The target is a PIN domain-containing protein from Pseudomonadota.

Target sequence: MSMSVLLECEWVLRACYALQSCDIEASFREFLRLENISAADNALAQRVLDAYASGLDFADALHAAQCPVGERFVTFDKRLVRGASKAGLRGVTLLKA

Starting minibinder sequence: SNLLLALSVLAVKISIYAVERGFEVDPELQRALDEFKSANRAFKRAVRRAERDPSDEARAEAERLRQLTKRTFDKAAPVLQRFVASQ

Backbone model:
Amino acid sequence: MSMSVLLECEWVLRACYALQSCDIEASFREFLRLENISAADNALAQRVLDAYASGLDFADALHAAQCPVGERFVTFDKRLVRGASKAGLRGVTLLKA
Amino acid sequence: SNLLLALSVLAVKISIYAVERGFEVDPELQRALDEFKSANRAFKRAVRRAERDPSDEARAEAERLRQLTKRTFDKAAPVLQRFVASQ
């Protein structure tokens, strides 16, 4: 199961049905309990949901969570760096000009 | 429930991707998925336009397309459920 499907699903739930992020998070966590997905895919999805719960929008959460432990993701976006740090994600670093 | 809604949205999105890859479905489901896909694409474009160039007209169009997207999804979900049950 692709993370892009979750991204598209989050859009519909939030934009069309006005679900709050906490309700979307809870629904996706329960979906992961019901689905037979690989341990790696589950771990990634849980990292995405942790970042989403901290306040990142889902697209930012996905980008931040896809940076494996021990690798670095460099960005000019201060909001993403703060959100990733708040979510406990490592390797997201601000690049200053 | 929010879980049941999320599962329905996931199922519809997965079905659209499968049809795009050549999986055959009956004409009723094909039309319903196409209507939702088209409405959602237009809705995304309208939201982006309203963000770039805000106006009462842009916001009203985005809201009209939000409602259309929701209506087409609400139509497509039960059609998909019937199709799956028939397999």
């Amino acid at each position: 199961m692709s993370m892009s499907v979750l991204l598209e699903c989050e859009w519909v739930l939030r934009a069309c049905y006005a679900l709050q992020s906490c309700d979307i998070e809870a629904s996706f966590r329960e979906f992961l309990r019901l689905e037979n997905i690989s341990a790696a895919d589950n771990a990634l999805a849980q990292r995405v949901l942790d970042a989403y719960a901290s306040g990142l929008d889902f697209a930012d959460a996905l980008h931040a969570a896809q940076c494996p432990v021990g690798e670095r993701f460099v960005t000019f976006d201060k909001r993403l760096v703060r959100g990733a740090s708040k979510a406990g994600l490592r390797g997201v670093t601000l690049l200053k000009a | 429930s929010n879980l049941l809604l999320a599962l329905s949205v996931l199922a519809v999105k997965i079905s659209i991707y499968a049809v795009e890859r050549g999986f055959e479905v009956d004409p009723e489901l094909q039309r319903a998925l196409d209507e939702f896909k088209s409405a959602n694409r237009a809705f995304k474009r309208a939201v982006r336009r309203a963000e770039r160039d805000p106006s009462d007209e842009a916001r009203a169009e985005a809201e009209r397309l939000r409602q259309l997207t929701k209506r087409t999804f609400d139509k497509a979900a039960p059609v998909l459920q019937r199709f799956v049950a028939s397999q």

All structures and outcomes here were computed, so each verdict reflects a predicted interface rather than a measured affinity.

Predicted affinity following Lys70→Leu turned out lower than that of the starting design. Lys70, in the binder's third helix, had rested against the target's Tyr17, and leucine kept that contact while also reaching Cys16. Nearby, however, the binder's Asp74 lost its hydrogen bond to the target's Tyr17, and the binder's Arg66 no longer packed against Ala15. These losses may have outweighed the added nonpolar contact. The starting design remained the best so far.

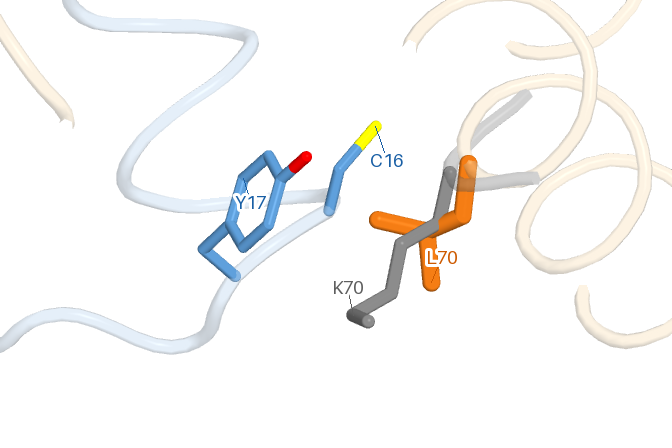
Lys70→Leu beside the target's Cys16 and Tyr17, with the old side chain in gray, the new one in orange and target residues in blue. The close-ups each come from a single predicted structure, whose polar contacts are dashed; the text follows the consensus of the predictions, so the two can differ.

The next trial modeled Lys44→Glu, which appeared to impair binding severely. From the second helix, Lys44 had formed a salt bridge with the target's Glu8 and lain against Trp11. With glutamate there, no reliable bound arrangement emerged. Reversing the charge presumably turned an attraction to Glu8 into a repulsion, and the substitution was dropped.

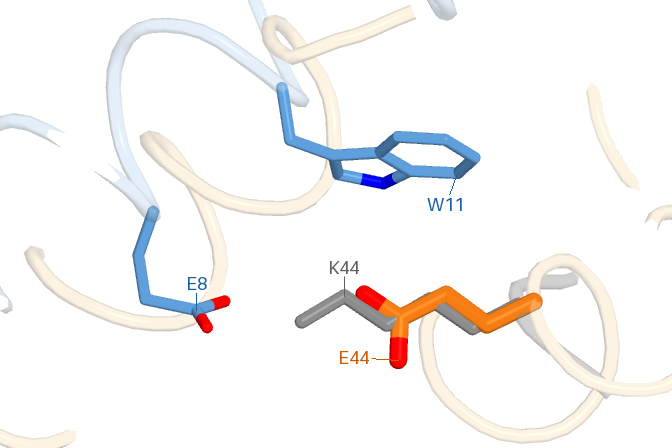
Lys44→Glu, with the variant laid onto the earlier design's pose, near the target's Glu8 and Trp11.

For Asn40→His, the prediction was that binding fell sharply. Asn40, one turn from Lys44 on the second helix, had made a hydrogen bond to the target's Trp11. The variant could not be placed on the target with confidence, leaving no new contacts to examine. Histidine can also form hydrogen bonds, but its larger, rigid ring may have fitted poorly beside the tryptophan. Asparagine stayed.

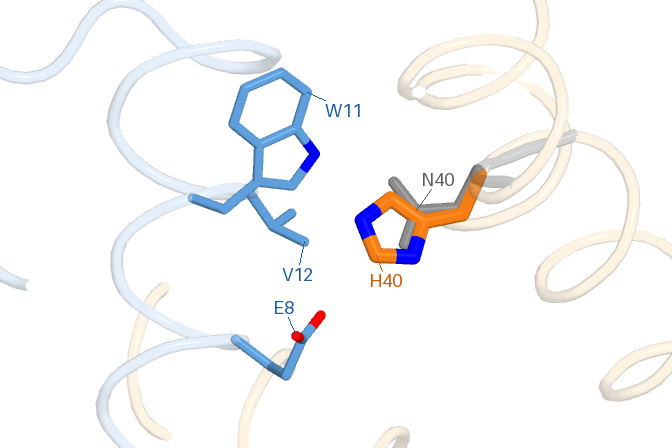
Asn40→His, superimposed on the earlier design's pose, with the target's Glu8, Trp11 and Val12.

With Leu10→Ala, the modeled association of binder and target seemed to hold. Leu10, in the first helix, had packed against the target's Cys9 and Phe31. Alanine retained only the Phe31 contact, and the binder's Leu3 also drew away from the target's Ser27. The full bulk of leucine was apparently dispensable in this design, but removing it brought no advantage, so Leu10 was kept.

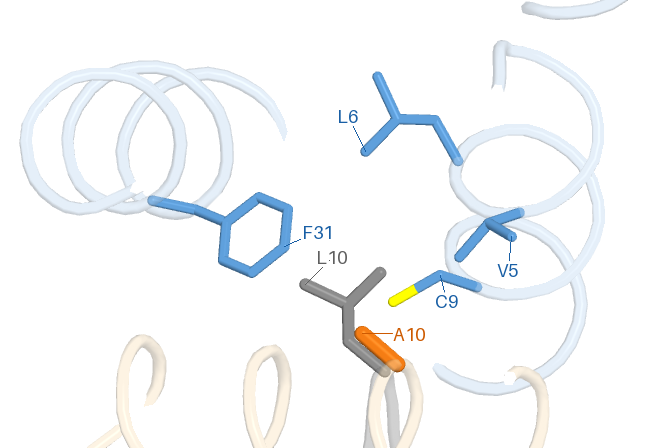
Leu10→Ala facing the target's Val5, Leu6, Cys9 and Phe31.

Binding was computed for Ala6→Tyr, which hurt it badly. Ala6, also in the first helix, had only grazed the target's Cys9, Leu13, Ser27 and Phe28. Tyrosine packed against Ser27 and Phe31, and the binder's Lys13 gained a contact with Cys9, so the new contacts alone did not explain the decline. A small residue with several loose neighbors can look like a cavity waiting to be filled, but here there was probably too little room for a ring. Alanine was retained.

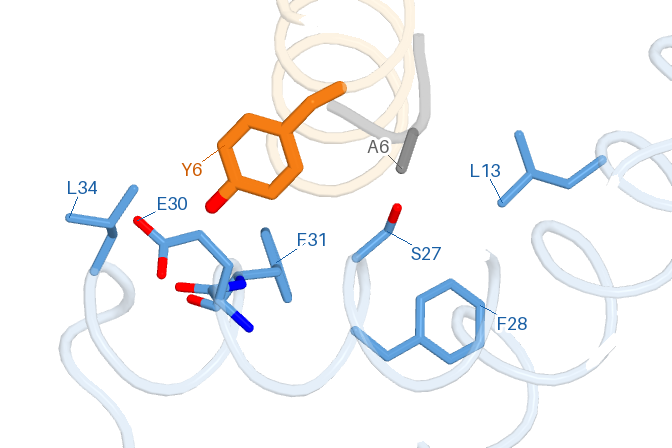
Ala6→Tyr among the target's Leu13, Ser27, Phe28, Glu30, Phe31 and Leu34.

Predicted affinity after Val9→Ala came out much lower. Val9, in the first helix, had covered the target's Cys9 and Val12, whereas alanine reached only Cys9. The binder's Leu10 picked up a contact with Val5, while its Leu3 lost the one with Ser27. Valine's two methyl groups seemed to supply nonpolar packing that mattered far more than the bulk of the adjacent Leu10. The starting design still stood.

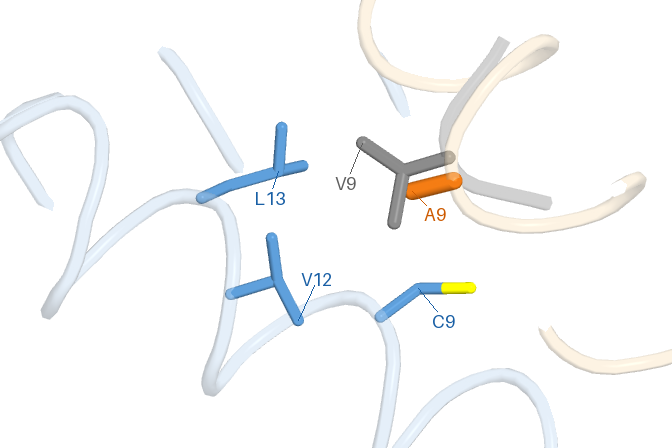
Val9→Ala opposite the target's Cys9, Val12 and Leu13.

Modeled next was Lys70→Ile, and it appeared to enhance binding. Like leucine before it, isoleucine added the target's Cys16 to the existing contact with Tyr17. Elsewhere, the binder's Leu10 reached Phe28 and the binder's own Tyr17 reached Ser2. The binder also gave up the hydrogen bond from Asn40 to Trp11 and the packing of Arg66 on Ala15 and of Phe73 on the target's Tyr17.

Since leucine and isoleucine touched the same residues with opposite results, hydrophobicity alone could not account for the gain. Isoleucine branches closer to the backbone, and that shape may have seated the helices more favorably. This variant became the best design so far.

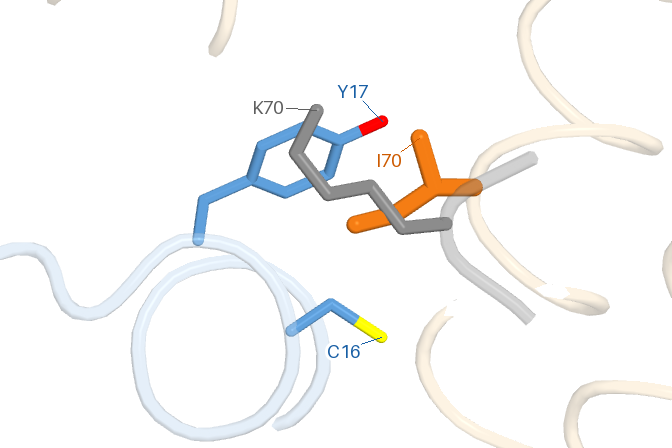
Lys70→Ile against the target's Cys16 and Tyr17.

The computed verdict on Leu3→His + Leu5→Asp was that binding dropped steeply. Near the start of the first helix, Leu3 had packed against the target's Ser27 and Glu30, and Leu5 against its Leu13 and Tyr17. The double variant yielded no dependable complex. Placing a charged aspartate against a largely nonpolar patch was a plausible cause, although this trial could not separate the two substitutions. Neither was carried forward.

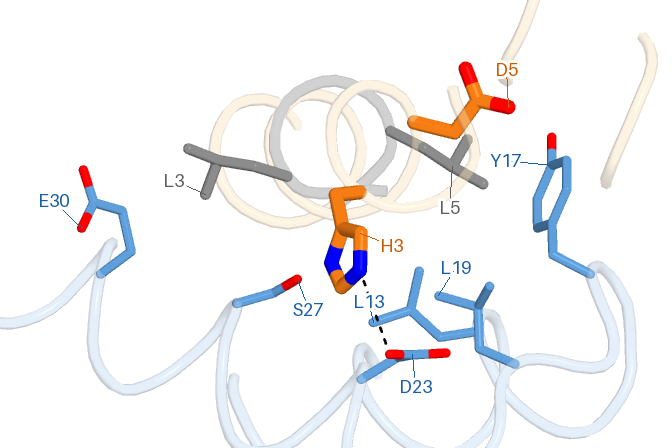
Leu3→His + Leu5→Asp with the target's Leu13, Tyr17, Leu19, Asp23, Ser27 and Glu30.

With Leu7→Phe, the predicted association seemed to improve. From the first helix, Leu7 had packed only against the target's Phe31, while phenylalanine spread across Glu30, Phe31 and Leu34. The broad ring likely suited this stretch of target helix, which offered an aromatic partner, a leucine and the nonpolar stem of a glutamate. Phe7 joined Ile70 in the best design so far.

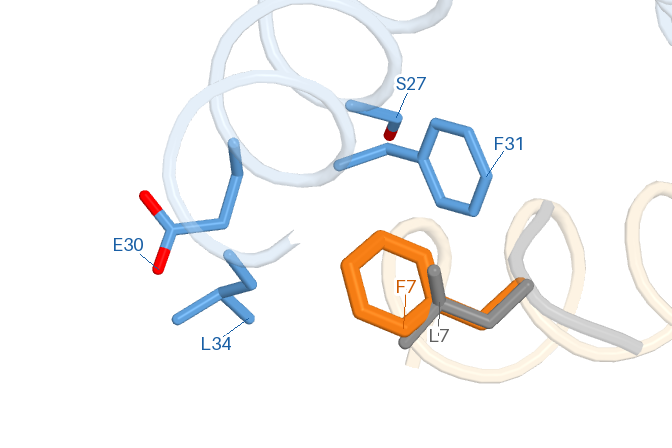
Leu7→Phe alongside the target's Ser27, Glu30, Phe31 and Leu34.

Binding was then modeled for Leu5→Glu + Phe7→Leu, which weakened it greatly. Leu5 had lain against the target's Leu13 and Tyr17, and Phe7 against Glu30, Phe31 and Leu34, but the variant found no convincing position on the target. Restoring Leu7 merely recreated the earlier Ile70 design, which had formed a complex, so the further collapse pointed to Glu5. As suspected with aspartate, a negative charge seemed ill suited to this nonpolar patch. Both substitutions were discarded.

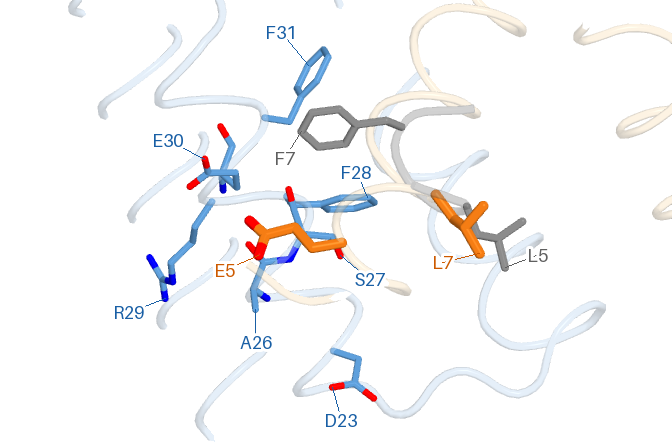
Leu5→Glu + Phe7→Leu, laid onto the earlier design's pose, with the target's Asp23 and Ala26 through Phe31.

Following Phe7→Ser, computed affinity turned out lower. Where the ring had covered the target's Glu30, Phe31 and Leu34, serine scarcely brushed Phe31. The binder's Ile14 also lost contact with Phe31, and its Asn2 exchanged a hydrogen bond to Asp23 for a backbone hydrogen bond to Ser27. Together with the leucine result, this suggested that position 7 benefited from a large nonpolar surface. Phe7 remained.

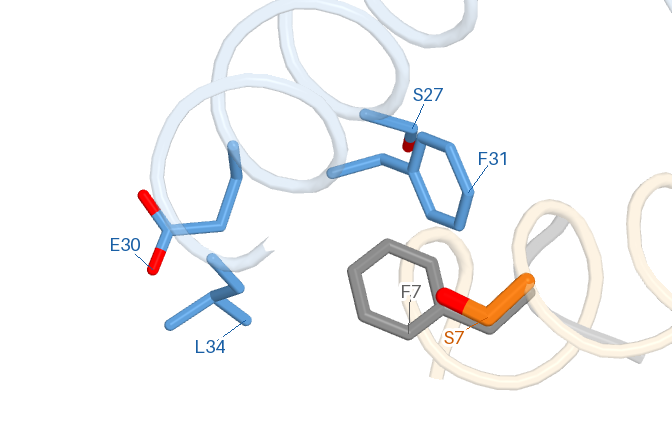
Phe7→Ser near the target's Ser27, Glu30, Phe31 and Leu34.

In the model, Ala6→Met appeared to impair binding heavily. In the best design so far, Ala6 packed against the target's Leu13, and methionine extended this to Cys9, Ser27, Phe28 and Phe31. Contacts also appeared from the binder's Asn40 to Trp11, Lys44 to Glu8 and Phe73 to the target's Tyr17. Closer to the substitution, however, the binder's Asn2 lost its hydrogen bond to Asp23, Phe7 left Glu30, and Leu10 left Phe28.

Both a rigid tyrosine and a flexible methionine had now fared much worse than alanine. Extra bulk here probably kept the first helix from settling against the target, however much the new side chain itself touched. Ala6 was kept.

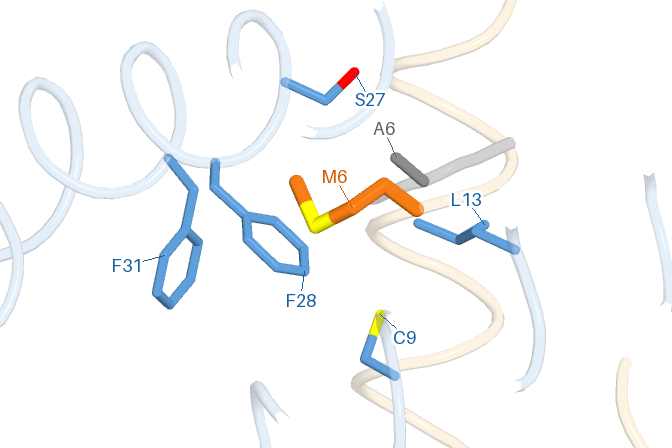
Ala6→Met surrounded by the target's Cys9, Leu13, Ser27, Phe28 and Phe31.

The prediction for Lys13→Met + Phe73→Leu was that binding went up. In the first helix, methionine gave up lysine's salt bridge to the target's Glu8 but still packed against that residue and added Cys9. In the third helix, leucine rested against the target's Tyr17, which Phe73 had by then only skimmed. The binder's Tyr17 gained a contact with Ser4, and both the Asn40 hydrogen bond to Trp11 and the Lys44 salt bridge to Glu8 returned.

Glu8 thus still had a positive partner, while nonpolar packing may have improved at both sites. Neither substitution was tried alone, so the credit belonged to the pair, and both entered the best design so far.

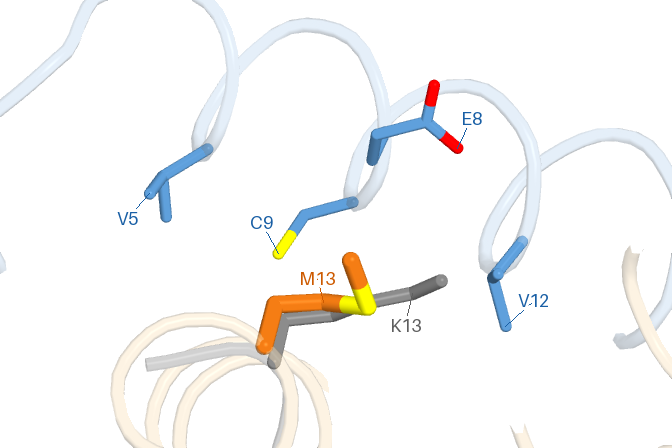
Lys13→Met beside the target's Val5, Glu8, Cys9 and Val12.

With Leu10→Lys, the computed association seemed to deteriorate drastically. Leu10 had been nestled against the target's Cys9, Phe28 and Phe31, whereas lysine made no consistent contact and the binder shifted on the target. The binder's Leu5 now met Leu19, its Val12 met the target's Val12, and its Met13 met Phe31, while Asn2 lost Leu19 and Asp23 and Leu3 lost Ser27. Alanine had been tolerated here earlier, so the likely difficulty was burying a long, charged side chain among nonpolar ones. The substitution was rejected.

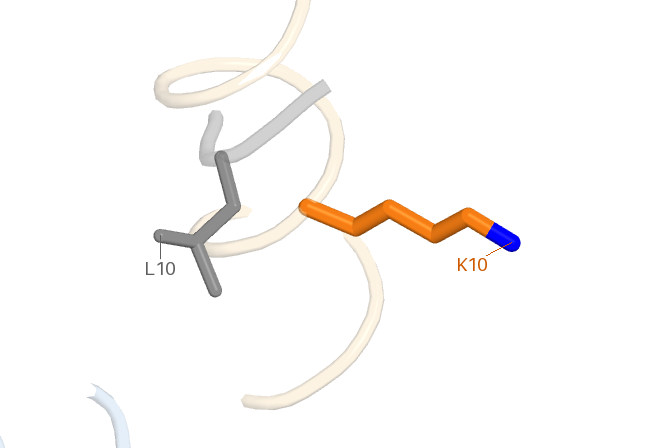
Leu10→Lys with the old binder laid onto the new pose, where no target residue is close enough to be drawn.

Binding was calculated for Leu3→Arg, which neither helped nor hurt it appreciably. Arginine lost leucine's contact with the target's Ser27, but still packed against Glu30 and formed a salt bridge with it. The binder's Ile14 also reached Met1. A salt bridge near the edge of an interface competes with water, and this one may have done no more than offset the lost packing. Leu3 stayed.

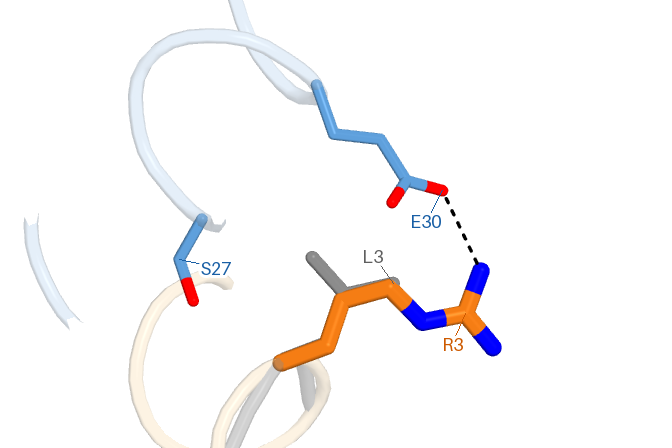
Leu3→Arg next to the target's Ser27 and Glu30.

Modeled affinity following Leu3→Gln + Leu5→Phe proved lower. Glutamine kept the contact with the target's Glu30 but lost Ser27, and phenylalanine kept the target's Tyr17 but lost Leu13. Because position 3 had already accepted arginine, a poor fit of the ring at position 5 was a reasonable suspicion. Glutamine lacked arginine's compensating salt bridge, however, so either substitution could have contributed. Neither was adopted.

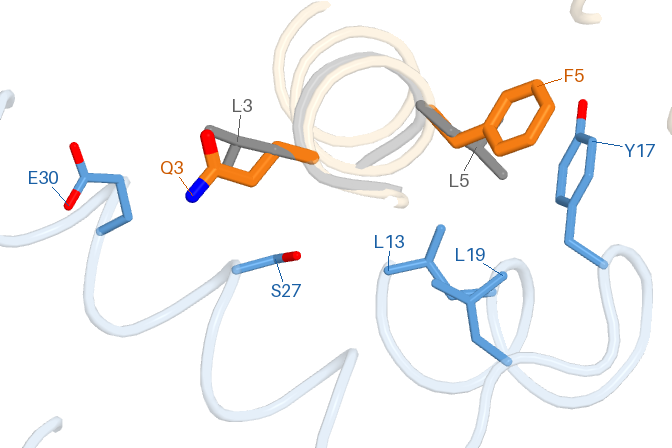
Leu3→Gln + Leu5→Phe with the target's Leu13, Tyr17, Leu19, Ser27 and Glu30.

When Tyr17→Phe was modeled in the binder's first helix, it appeared to leave binding essentially unaffected. Both rings packed against the target's Ser4, Val5 and Glu8, suggesting that the ring made the contact and the hydroxyl added little. Tyrosine was retained.

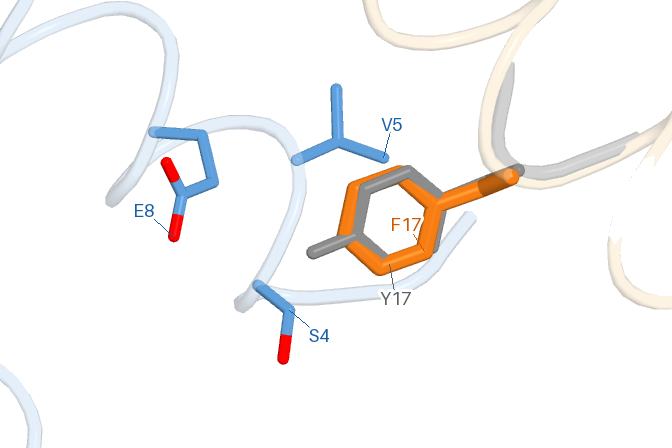
The binder's Tyr17→Phe against the target's Ser4, Val5 and Glu8.

The best design overall carried Leu7→Phe + Lys13→Met + Lys70→Ile + Phe73→Leu. It had a confidently modeled interface and was predicted to bind far better than the starting design.

Final sequence: SNLLLAFSVLAVMISIYAVERGFEVDPELQRALDEFKSANRAFKRAVRRAERDPSDEARAEAERLRQLTIRTLDKAAPVLQRFVASQ

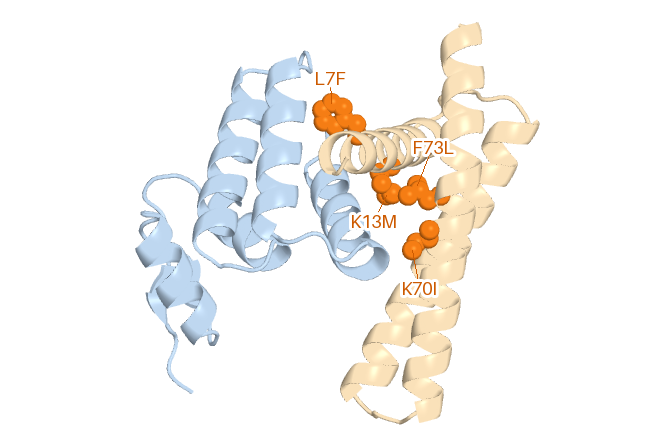
The whole final complex, with the target in pale blue, the binder in pale orange and the side chains that differ from the start as orange spheres.

For this target, the predictions favored a closely fitted, mostly nonpolar face on the binder's first helix. That meant leucine at position 5 against the target's Leu13 and Tyr17, a small alanine at 6, and valine at 9 over Cys9, Val12 and Leu13. They also favored a broad ring at 7 across Glu30, Phe31 and Leu34, and a nonpolar residue at 10 near Phe31. Position 3 accepted leucine or arginine, and position 17 either tyrosine or phenylalanine.

On the binder's second helix, the preferred residues were the compact, polar Asn40 beside the target's Trp11 and the positive Lys44 opposite Glu8. On the third, they were isoleucine at 70 against the target's Cys16 and Tyr17 and leucine at 73, the latter supported only in combination with Met13. The binder's Phe43, Val47, Arg66 and Thr69 completed the contact with Trp11, Ala15 and Cys16 but were never varied.

The predictions argued against an acidic residue at binder position 5 or 44, lysine at 10, histidine at 40, leucine at 70, added bulk at 6, and smaller side chains at 7 or 9. Additional contacts were favored only when the side chain making them also seemed to fit the space available.